Redesigning an antibody Fv against a GIY-YIG domain protein

A tryptophan on a beta strand is the landmark of this site, with leucine-bearing helices and acidic loops nearby. The target is a GIY-YIG domain-containing protein from Candidatus Marinimicrobia. All structures and binding effects described here were computed, and none was measured.

Target: MKQGVVYILECSNGSFYTGVTNNLEERLNLHQRGLASKFTAGHRPVKLVWNSDEMNIDDTILLEKQIKGWRGEKKLALINEEYEKLPELARRYSFKNLNLSS

Starting Fv: VH: EVQLVESGAEVKKPGASVKVSCKASGYGSTDRSIHWVRQAPGQRLEWMGWIRGYNGKTKYSQKFQDRVTITRDTSASTAYMELSSLRSEDTAIYYCARVGLVFDPSEGILLPLGFAYWGQGTLVTVSS VL: QSALTQPASVSGSPGQSITISCTGTSSDVERFLFISWFQQHPGKAPKLMLYDVSKRASGVSSRFSGSKSGNTASLTISGLQAEDEADYYCSSLAGDSGYVFGGGTKLTVL

Structure prediction before any mutation:
């Protein structure tokens, strides 16, 4: 099963770029050289601020699509590893769902 | 694959300080948070605190906040835990650990995997 | 006093099922997030067994299962084997206060 990661770059204009790769070091090098994406090329330097653990490559595509749609404050909560602030994660431990036993 | 490698065992006298290092390596290992957990002989695991990868800010457990300092050297992918004013009850194995993440495609959410990655542990012995 | 309470010990015979409980003891039970379970053999670092209450970590046998009811999470080991003899810890993110571990449970296989 092929593995990959999802990653987030902070661009010079303060915006975030989300991508997927099976070789993070190589992909980051391409971004810094302006050879990976028009968006990041125009907003260099970029900084790697978050990446997932290795995961199934098909799942990286799904996760990248979701993160791209997040507002900046939600991306920052992920980047700061403040998982209690992400609403979908917090709802799993809310006791209003106490009847879920399956 | 993420790997966490800690510095070697230490023998210290009461009143001294110890600084344990934790070098992260492997795919996607840089700029992620590192947690410190200790375990005295025959005792439970105790979370001591963490340092955030993004901004270097720390949070310490109330028990250790007056004596622990967690720092990092991002260029070396290394975190450090320093415990001061050592006492005999500080004799323990000190672990660094990292919270993993997994994407659950069936629920479409990102889940903390818990402490999926642990260093090998550093034995610190405090004796007179 | 730990904010997560576990029994000090449990025992079972090979082939039996056993359950280890992990109960939040404070009025702030909703502050305990991302319940996970660890197995620890003597002299070894803890090993993640379950995360998010019931999901198995990679490579963990289906004999290990988890559930939650109210403020109590449970780890169940079915088909008990000698190699399961170890200490077991639950853990949780306690809101913005950091992580906590339960006091640990020694499992003895008779």
């Amino acid at each position: 099963m092929k593995q990959g990661v999802v990653y987030i770059l902070e661009c010079s204009n303060g915006s975030f770029y989300t991508g997927v790769t099976n070789n993070l070091e190589e992909r980051l090098n391409l971004h810094q050289r302006g050879l990976a994406s028009k968006f990041t090329a125009g907003h260099r330097p970029v900084k790697l601020v978050w990446n997932s653990d290795e995961m199934n490559i098909d799942d990286t595509i799904l996760l990248e699509k979701q993160i791209k749609g997040w507002r900046g404050e939600k991306k920052l909560a992920l980047i700061n590893e403040e998982y209690e602030k992400l609403p979908e994660l917090a709802r799993r431990y809310s006791f209003k769902n106490l009847n879920l036993s399956s | 694959e993420v790997q966490l490698v800690e510095s070697g065992a230490e023998v210290k006298k009461p009143g001294a300080s110890v600084k344990v290092s934790c070098k992260a390596s492997g795919y996607g290992s840089t700029d992620r948070s590192i947690h410190w957990v200790r375990q005295a002989p025959g005792q439970r695991l105790e979370w001591m605190g963490w340092i955030r990868g993004y901004n270097g800010k720390t949070k310490y457990s109330q028990k250790f906040q007056d004596r622990v300092t967690i720092t990092r050297d991002t260029s070396a992918s290394t975190a450090y835990m320093e415990l001061s004013s050592l006492r005999s009850e500080d004799t323990a194995i000190y672990y660094c650990a990292r919270v993993g993440l997994v994407f659950d495609p069936s629920e479409g959410i990102l889940l903390p995997l818990g402490f999926a990655y642990w260093g090998q542990g550093t034995l610190v012995t405090v004796s007179s | 006093q730990s904010a997560l309470t576990q029994p000090a010990s449990v025992s079972g015979s090979p082939g039996q099922s056993i359950t280890i409980s992990c109960t939040g003891t404070s009025s702030d039970v909703e502050r305990f997030l991302f319940i996970s379970w660890f197995q620890q053999h003597p002299g070894k670092a803890p090993k993640l067994m379950l995360y998010d209450v019931s999901k198995r970590a990679s490579g963990v046998s289906s004999r290990f299962s988890g559930s939650k009811s109210g403020n109590t999470a449970s780890l169940t080991i079915s088909g008990l084997q000698a190699e399961d003899e170890a200490d077991y810890y639950c853990s949780s993110l306690a809101g913005d206060s950091g992580y906590v571990f339960g006091g640990g449970t020694k499992l003895t296989v008779l």

Numbering is sequential along each chain. Binder residues are identified as heavy-chain or light-chain, and the residues they contact are the target's.

The first round introduced light-chain Leu33 to Asn, in CDR-L1, with no net change in predicted binding. Leucine had packed against Glu84 and Tyr93, whereas asparagine only grazed the surface. Light-chain Phe32 and Phe34 picked up Ala90 and Glu84, perhaps compensating.

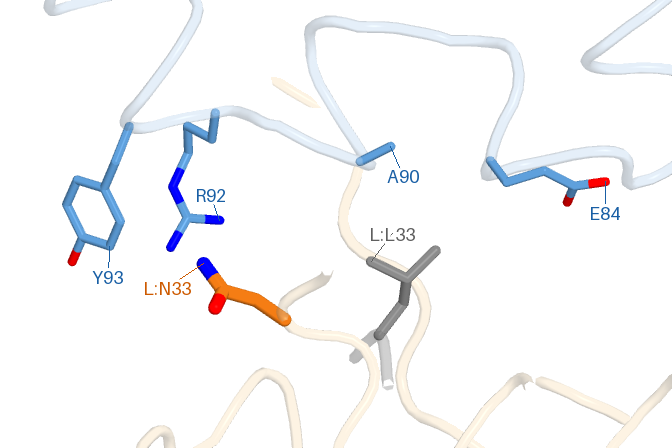
Light-chain Leu33 to Asn near Glu84, Ala90, Arg92 and Tyr93, with the old side chain gray, the new one orange and the target blue. The close-ups each come from a single predicted structure, whose polar contacts are dashed; the text goes by what most predictions agree on, which may be fewer bonds.

Round two combined heavy-chain Phe103 to Leu with light-chain Phe32 to Tyr and Leu93 to Phe, and was indistinguishable in predicted binding from the best design so far. In a shifted pose, the smaller CDR-H3 leucine kept Asp59, Leu62 and Leu63 but lost Met55. The tyrosine made backbone hydrogen bonds with Ser94 and Phe95, and the new phenylalanine reached Tyr83.

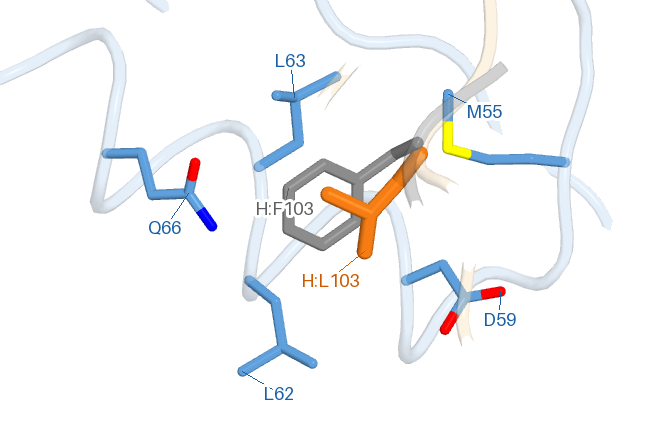
Heavy-chain Phe103 to Leu beside Met55, Asp59, Leu62, Leu63 and Gln66.

With heavy-chain Tyr54 to Leu and Leu110 to Arg, plus light-chain Leu33 to Ala, binding was expected to fall sharply. Losing the CDR-H2 tyrosine cost a hydrogen bond to Glu10 and packing on Leu76. Arginine abandoned the patch formed by Trp50, Leu63 and Leu78, plausibly because a charge is poorly accommodated there. Alanine held no contact and the pose moved, so the blame cannot be apportioned.

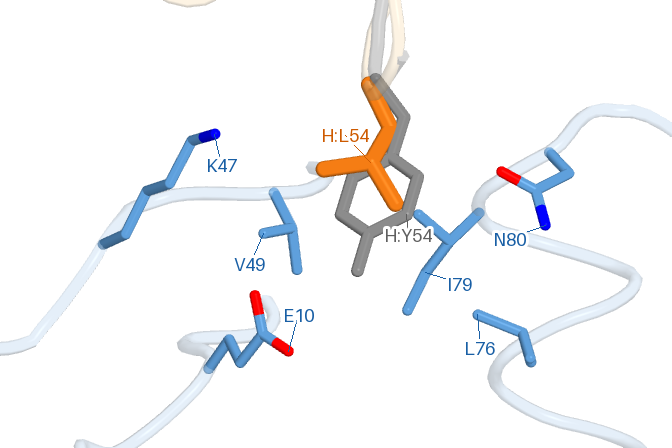
Heavy-chain Tyr54 to Leu among Glu10, Val49, Leu76, Ile79 and Asn80.

Next came heavy-chain Leu110 to Tyr with light-chain Leu33 to Val and Val53 to Ile, predicted to underperform the best design so far. Tyrosine kept Trp50 and Leu63 and bonded to the Asp53 backbone, but lost Leu78. Valine lay against Tyr93 and Ser94, and isoleucine made no lasting contact. A polar tip may suit the hydrophobic patch poorly, though it was not tested alone.

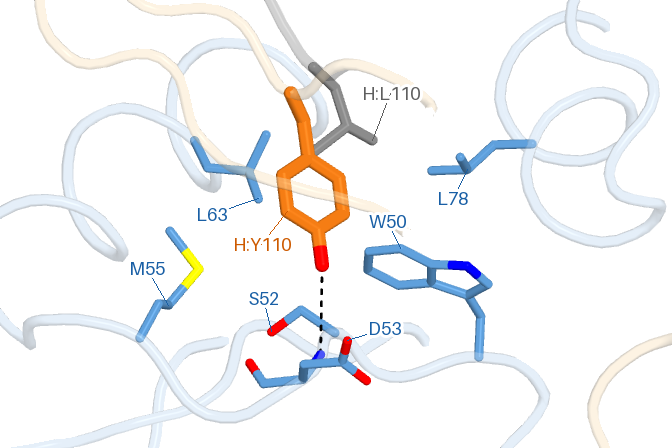
Heavy-chain Leu110 to Tyr with Trp50, Asp53, Leu63 and Leu78.

Introducing heavy-chain Tyr27 to Lys and light-chain Glu30 to Trp left predicted binding about the same. In CDR-H1, contacts with Asn23 and Leu24 gave way to a salt bridge with Glu54, while the tryptophan settled on Phe95. Exposed salt bridges often gain little over hydration.

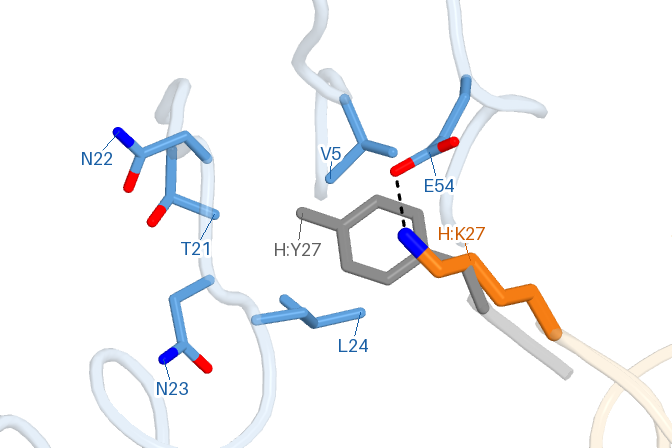
Heavy-chain Tyr27 to Lys near Asn23, Leu24 and Glu54.

Round six paired heavy-chain Pro105 to Ala with Gly108 to Met, both in CDR-H3, and was predicted to bind more tightly than the best design so far. Alanine largely surrendered proline's contact with Asp59. Methionine kept glycine's backbone hydrogen bond to Gln66 and added packing against Leu62 and Gln66. Covering that helical face is an attractive explanation, but the mutations were never separated. Both were carried forward.

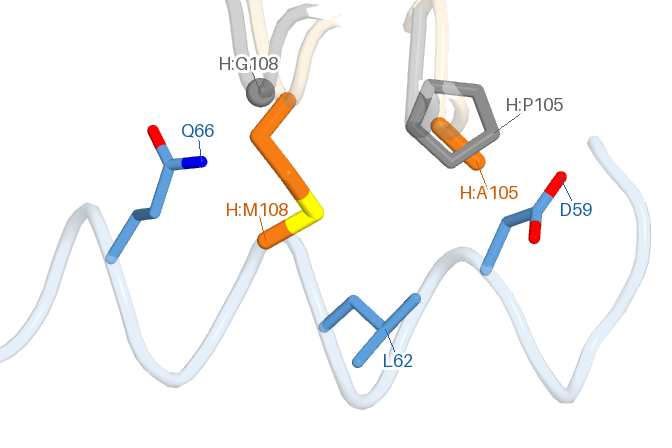
Heavy-chain Gly108 to Met and Pro105 to Ala beside Asp59, Leu62 and Gln66.

Once heavy-chain Tyr27 to Asp and Gly100 to Arg were added with light-chain Ser26 to Arg, binding was expected to stay level. The tyrosine, by now resting on Val5, Asp53 and Glu54, was replaced by a residue that hardly reached the target. Heavy-chain Arg100 formed a salt bridge with Asp53, but heavy-chain Tyr117 lost its hydrogen bond there. The light-chain arginine simply retained a backbone bond to Asn97.

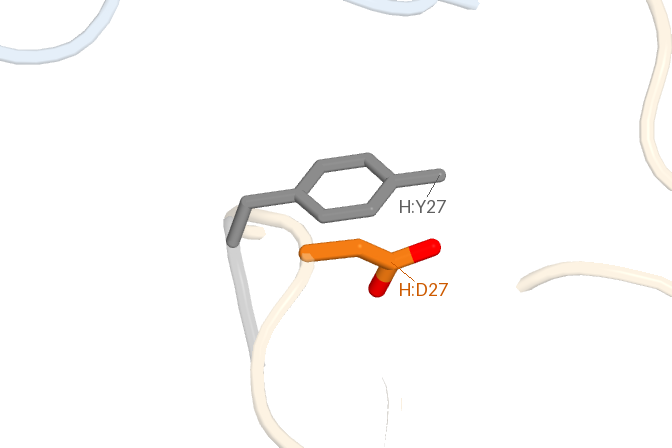
Heavy-chain Tyr27 to Asp, with the old binder laid onto the new pose and no target residue close enough to draw.

Heavy-chain Gly28 to Leu, assessed alone, was predicted to outperform the best design so far. Glycine had only brushed Leu24, whereas leucine packed on Leu24 and Glu25, and heavy-chain Pro112 gained contact with Leu89. The extra nonpolar contact presumably helped in this setting, and the mutation was kept.

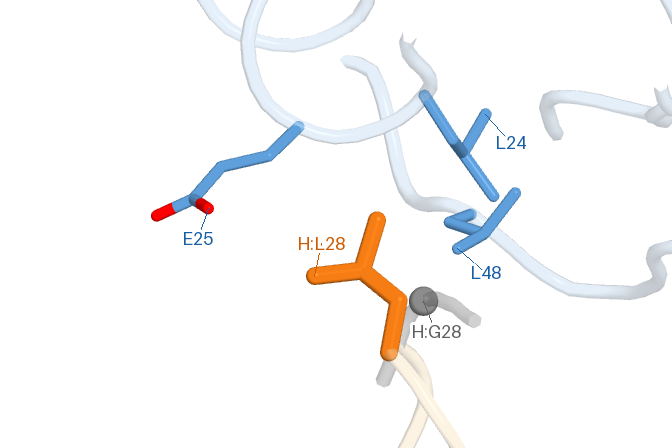
Heavy-chain Gly28 to Leu near Leu24, Glu25 and Leu48.

Light-chain Gly95 to Pro, in CDR-L3, produced a loss in predicted binding. Neither residue really engaged the target, so local contacts do not explain it. The effect may have been indirect: heavy-chain Arg52 lost its packing on Glu82, and heavy-chain Leu111 its packing on Arg92.

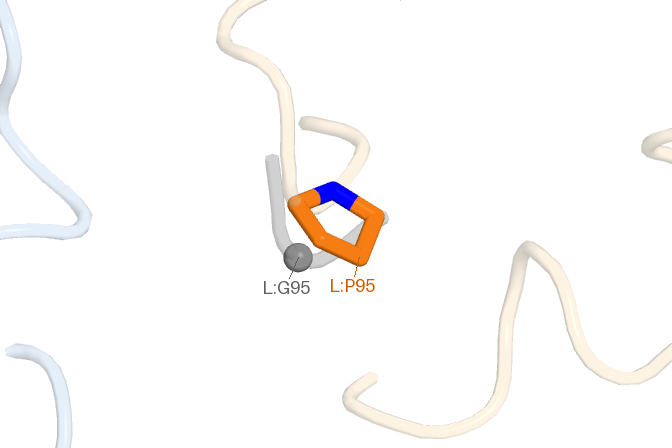
Light-chain Gly95 to Pro, with no target residue close enough to draw.

Round ten, heavy-chain Asp31 to Val, made no appreciable difference to predicted binding. Aspartate had just reached Lys47, while valine lay along the strand at Leu48, Val49 and Trp50. The pose shifted, however, and contacts with Glu25, Glu81 and Glu82 were lost, possibly offsetting the new packing.

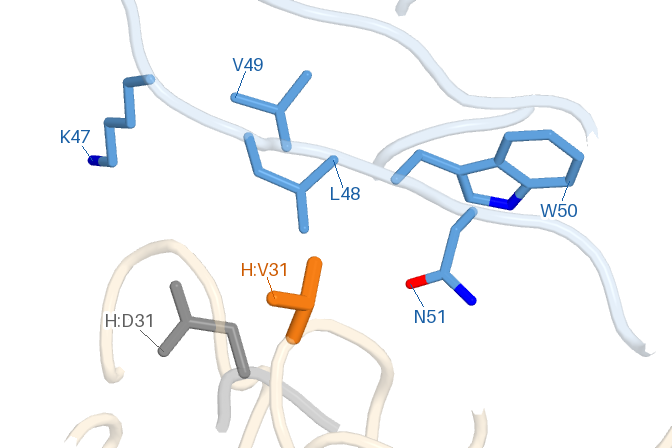
Heavy-chain Asp31 to Val along the strand from Lys47 to Asn51.

With light-chain Phe32 to His, binding was expected to hold steady. Histidine lost Asn97 but kept the packing on Phe95 and the backbone hydrogen bonds with Ser94 and Phe95, which need no particular side chain.

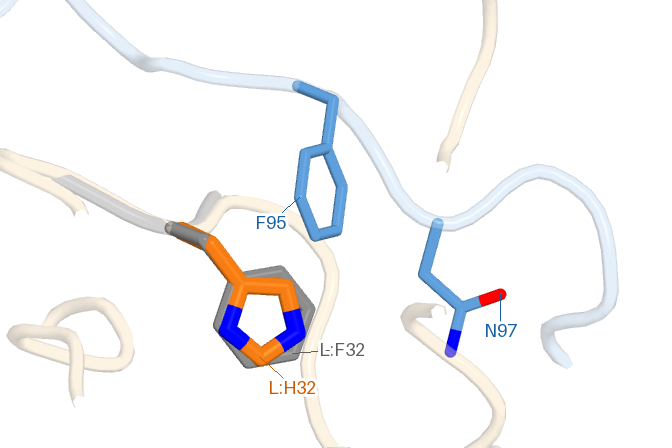
Light-chain Phe32 to His beside Phe95 and Asn97.

Light-chain Arg31 to Phe, Leu33 to Asp and Ile35 to Phe together were predicted to underperform. Arginine's hydrogen bond to the Ala90 backbone and its packing on Tyr93 and Lys96 were exchanged for contact with Phe95. Aspartate kept only Tyr93, and the isoleucine's hold on Ser94 and Phe95 vanished. This combined loosening of CDR-L1 may account for the result.

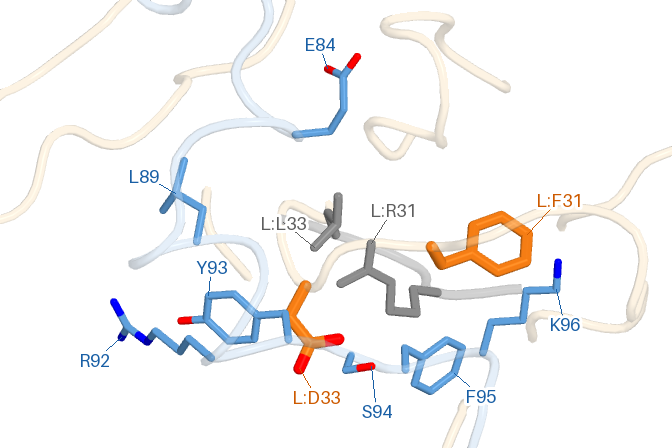
Light-chain Leu33 to Asp and Arg31 to Phe near Glu84, Tyr93, Phe95 and Lys96.

Round thirteen introduced heavy-chain Leu28 to Gly and Asp31 to Val with light-chain Gly95 to Pro, producing a gain in predicted binding. The restored glycine made a backbone hydrogen bond to Asn51, valine covered Leu48, Val49 and Trp50, and heavy-chain Tyr27 packed on Val5 and Leu24. Proline scarcely touched Glu84. Singly, valine had been neutral and proline unfavorable, and glycine undid an earlier gain, so the mutations evidently depended on one another. Perhaps removing the leucine let CDR-H1 settle along the strand. All three were carried forward.

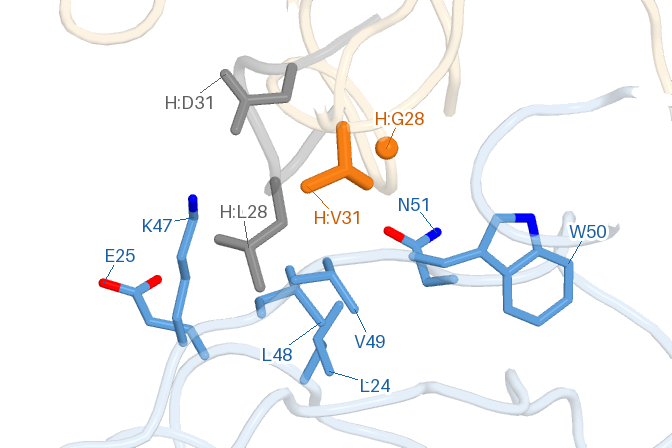
Heavy-chain Asp31 to Val and Leu28 to Gly with Leu24, Glu25 and the strand from Lys47 to Asn51.

Heavy-chain Ser33 to Pro, with light-chain Val29 to Ile and Ser97 to Ala, was predicted to bind much like the best design so far. Proline traded serine's hydrogen bonds to Glu81 for packing, and alanine dropped a bond to Glu84. New CDR-L1 backbone bonds to Asn97, one from the isoleucine, may have balanced those losses.

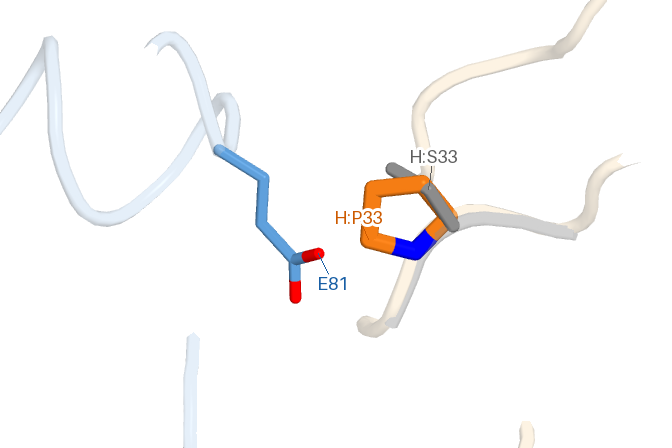
Heavy-chain Ser33 to Pro beside Glu81.

After heavy-chain Leu101 to Gly and light-chain Asp28 to Ser, binding was expected to remain level. Glycine kept the backbone bond to Asp53 but gave up Trp50 and Tyr83. Heavy-chain Leu110 took up contact with Trp50, perhaps covering the loss, while the serine only skimmed Leu100.

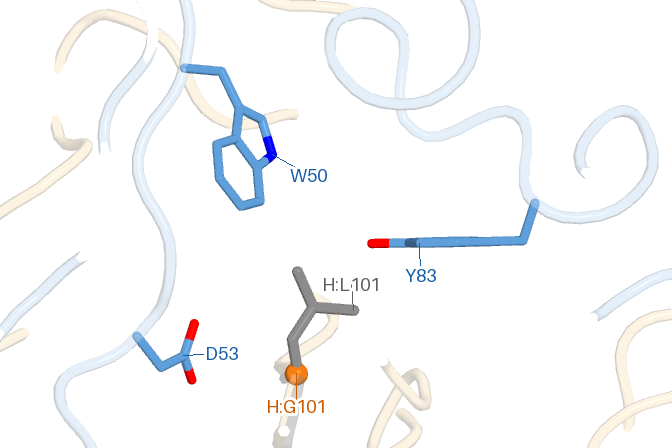
Heavy-chain Leu101 to Gly near Trp50, Asp53 and Tyr83.

Heavy-chain Leu101 to His and Leu110 to Phe, assessed with light-chain Tyr99 to Ser, were predicted to perform like the best design so far. Histidine preserved leucine's contacts and added a hydrogen bond to Tyr83, and the light-chain position was peripheral before and after. Phenylalanine kept Leu63 and Leu78 and added Trp50 and Tyr83, suggesting that this patch can accept a nonpolar ring.

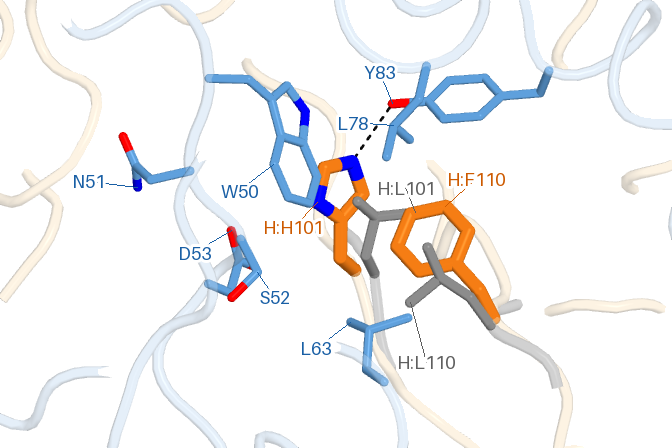
Heavy-chain Leu101 to His and Leu110 to Phe among Trp50, Asp53, Leu63, Leu78 and Tyr83.

Introducing light-chain Leu93 to Pro gave no net change in predicted binding. A glancing contact with Tyr83 became packing on the target's Tyr93, while heavy-chain Leu111 lost Arg92.

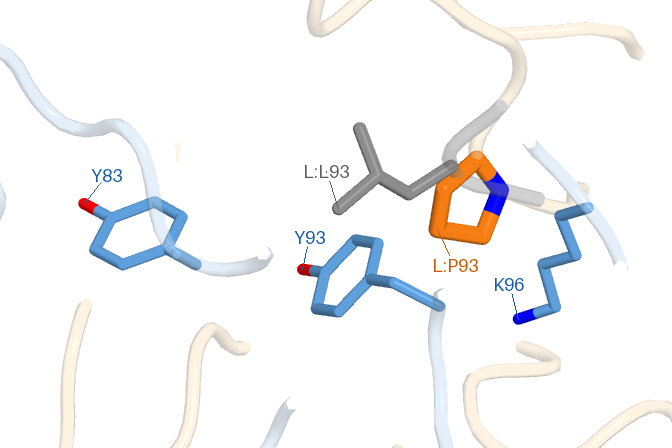
Light-chain Leu93 to Pro near the target's Tyr83, Tyr93 and Lys96.

The best design overall came from round thirteen, with a confidently modelled interface and far better predicted binding than the start. It carried heavy-chain Asp31 to Val, Pro105 to Ala and Gly108 to Met, and light-chain Gly95 to Pro.

Final Fv: VH: EVQLVESGAEVKKPGASVKVSCKASGYGSTVRSIHWVRQAPGQRLEWMGWIRGYNGKTKYSQKFQDRVTITRDTSASTAYMELSSLRSEDTAIYYCARVGLVFDASEMILLPLGFAYWGQGTLVTVSS VL: QSALTQPASVSGSPGQSITISCTGTSSDVERFLFISWFQQHPGKAPKLMLYDVSKRASGVSSRFSGSKSGNTASLTISGLQAEDEADYYCSSLAPDSGYVFGGGTKLTVL

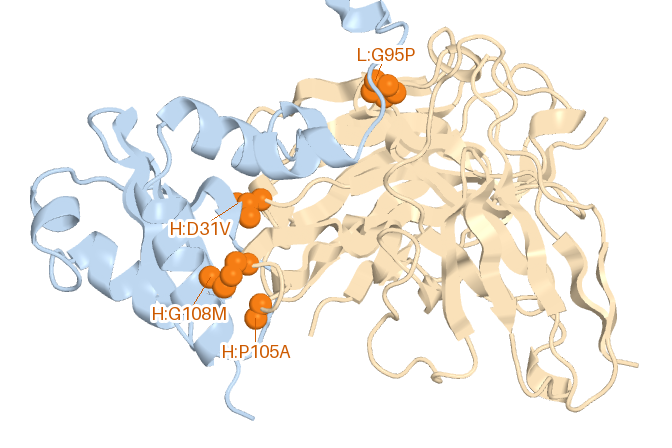
The final complex, target pale blue and binder pale orange, with side chains that differ from the start as orange spheres.

The predictions favored an interface carried mainly by the heavy chain. Its CDR-H3 suited nonpolar side chains: Phe or Leu at 103 against Leu62 and Leu63, Met at 108 against Leu62 (gained together with Ala105), and Leu or Phe at 110 against Leu63 and Leu78. Its CDR-H1 did best with Val31 on the Trp50 strand and Gly28 bonded to Asn51, in company with light-chain Pro95. Heavy-chain Tyr54 offered both a ring for Val49, Leu76 and Ile79 and a hydroxyl for Glu10. Complementary charges persisted, with heavy-chain Arg32 and Arg52 facing Glu81 and Glu82, and heavy-chain Glu107 and light-chain Asp52 facing Arg92.

Heavy-chain positions 27 and 101 appeared tolerant, and designs with new salt bridges brought no predicted gain. The predictions argued against charged or hydroxyl-bearing side chains at heavy-chain 110, shrinking heavy-chain Tyr54, and stripping several CDR-L1 contacts at once, although each warning came from combined mutations. They also disfavored light-chain Pro95 without its heavy-chain partners.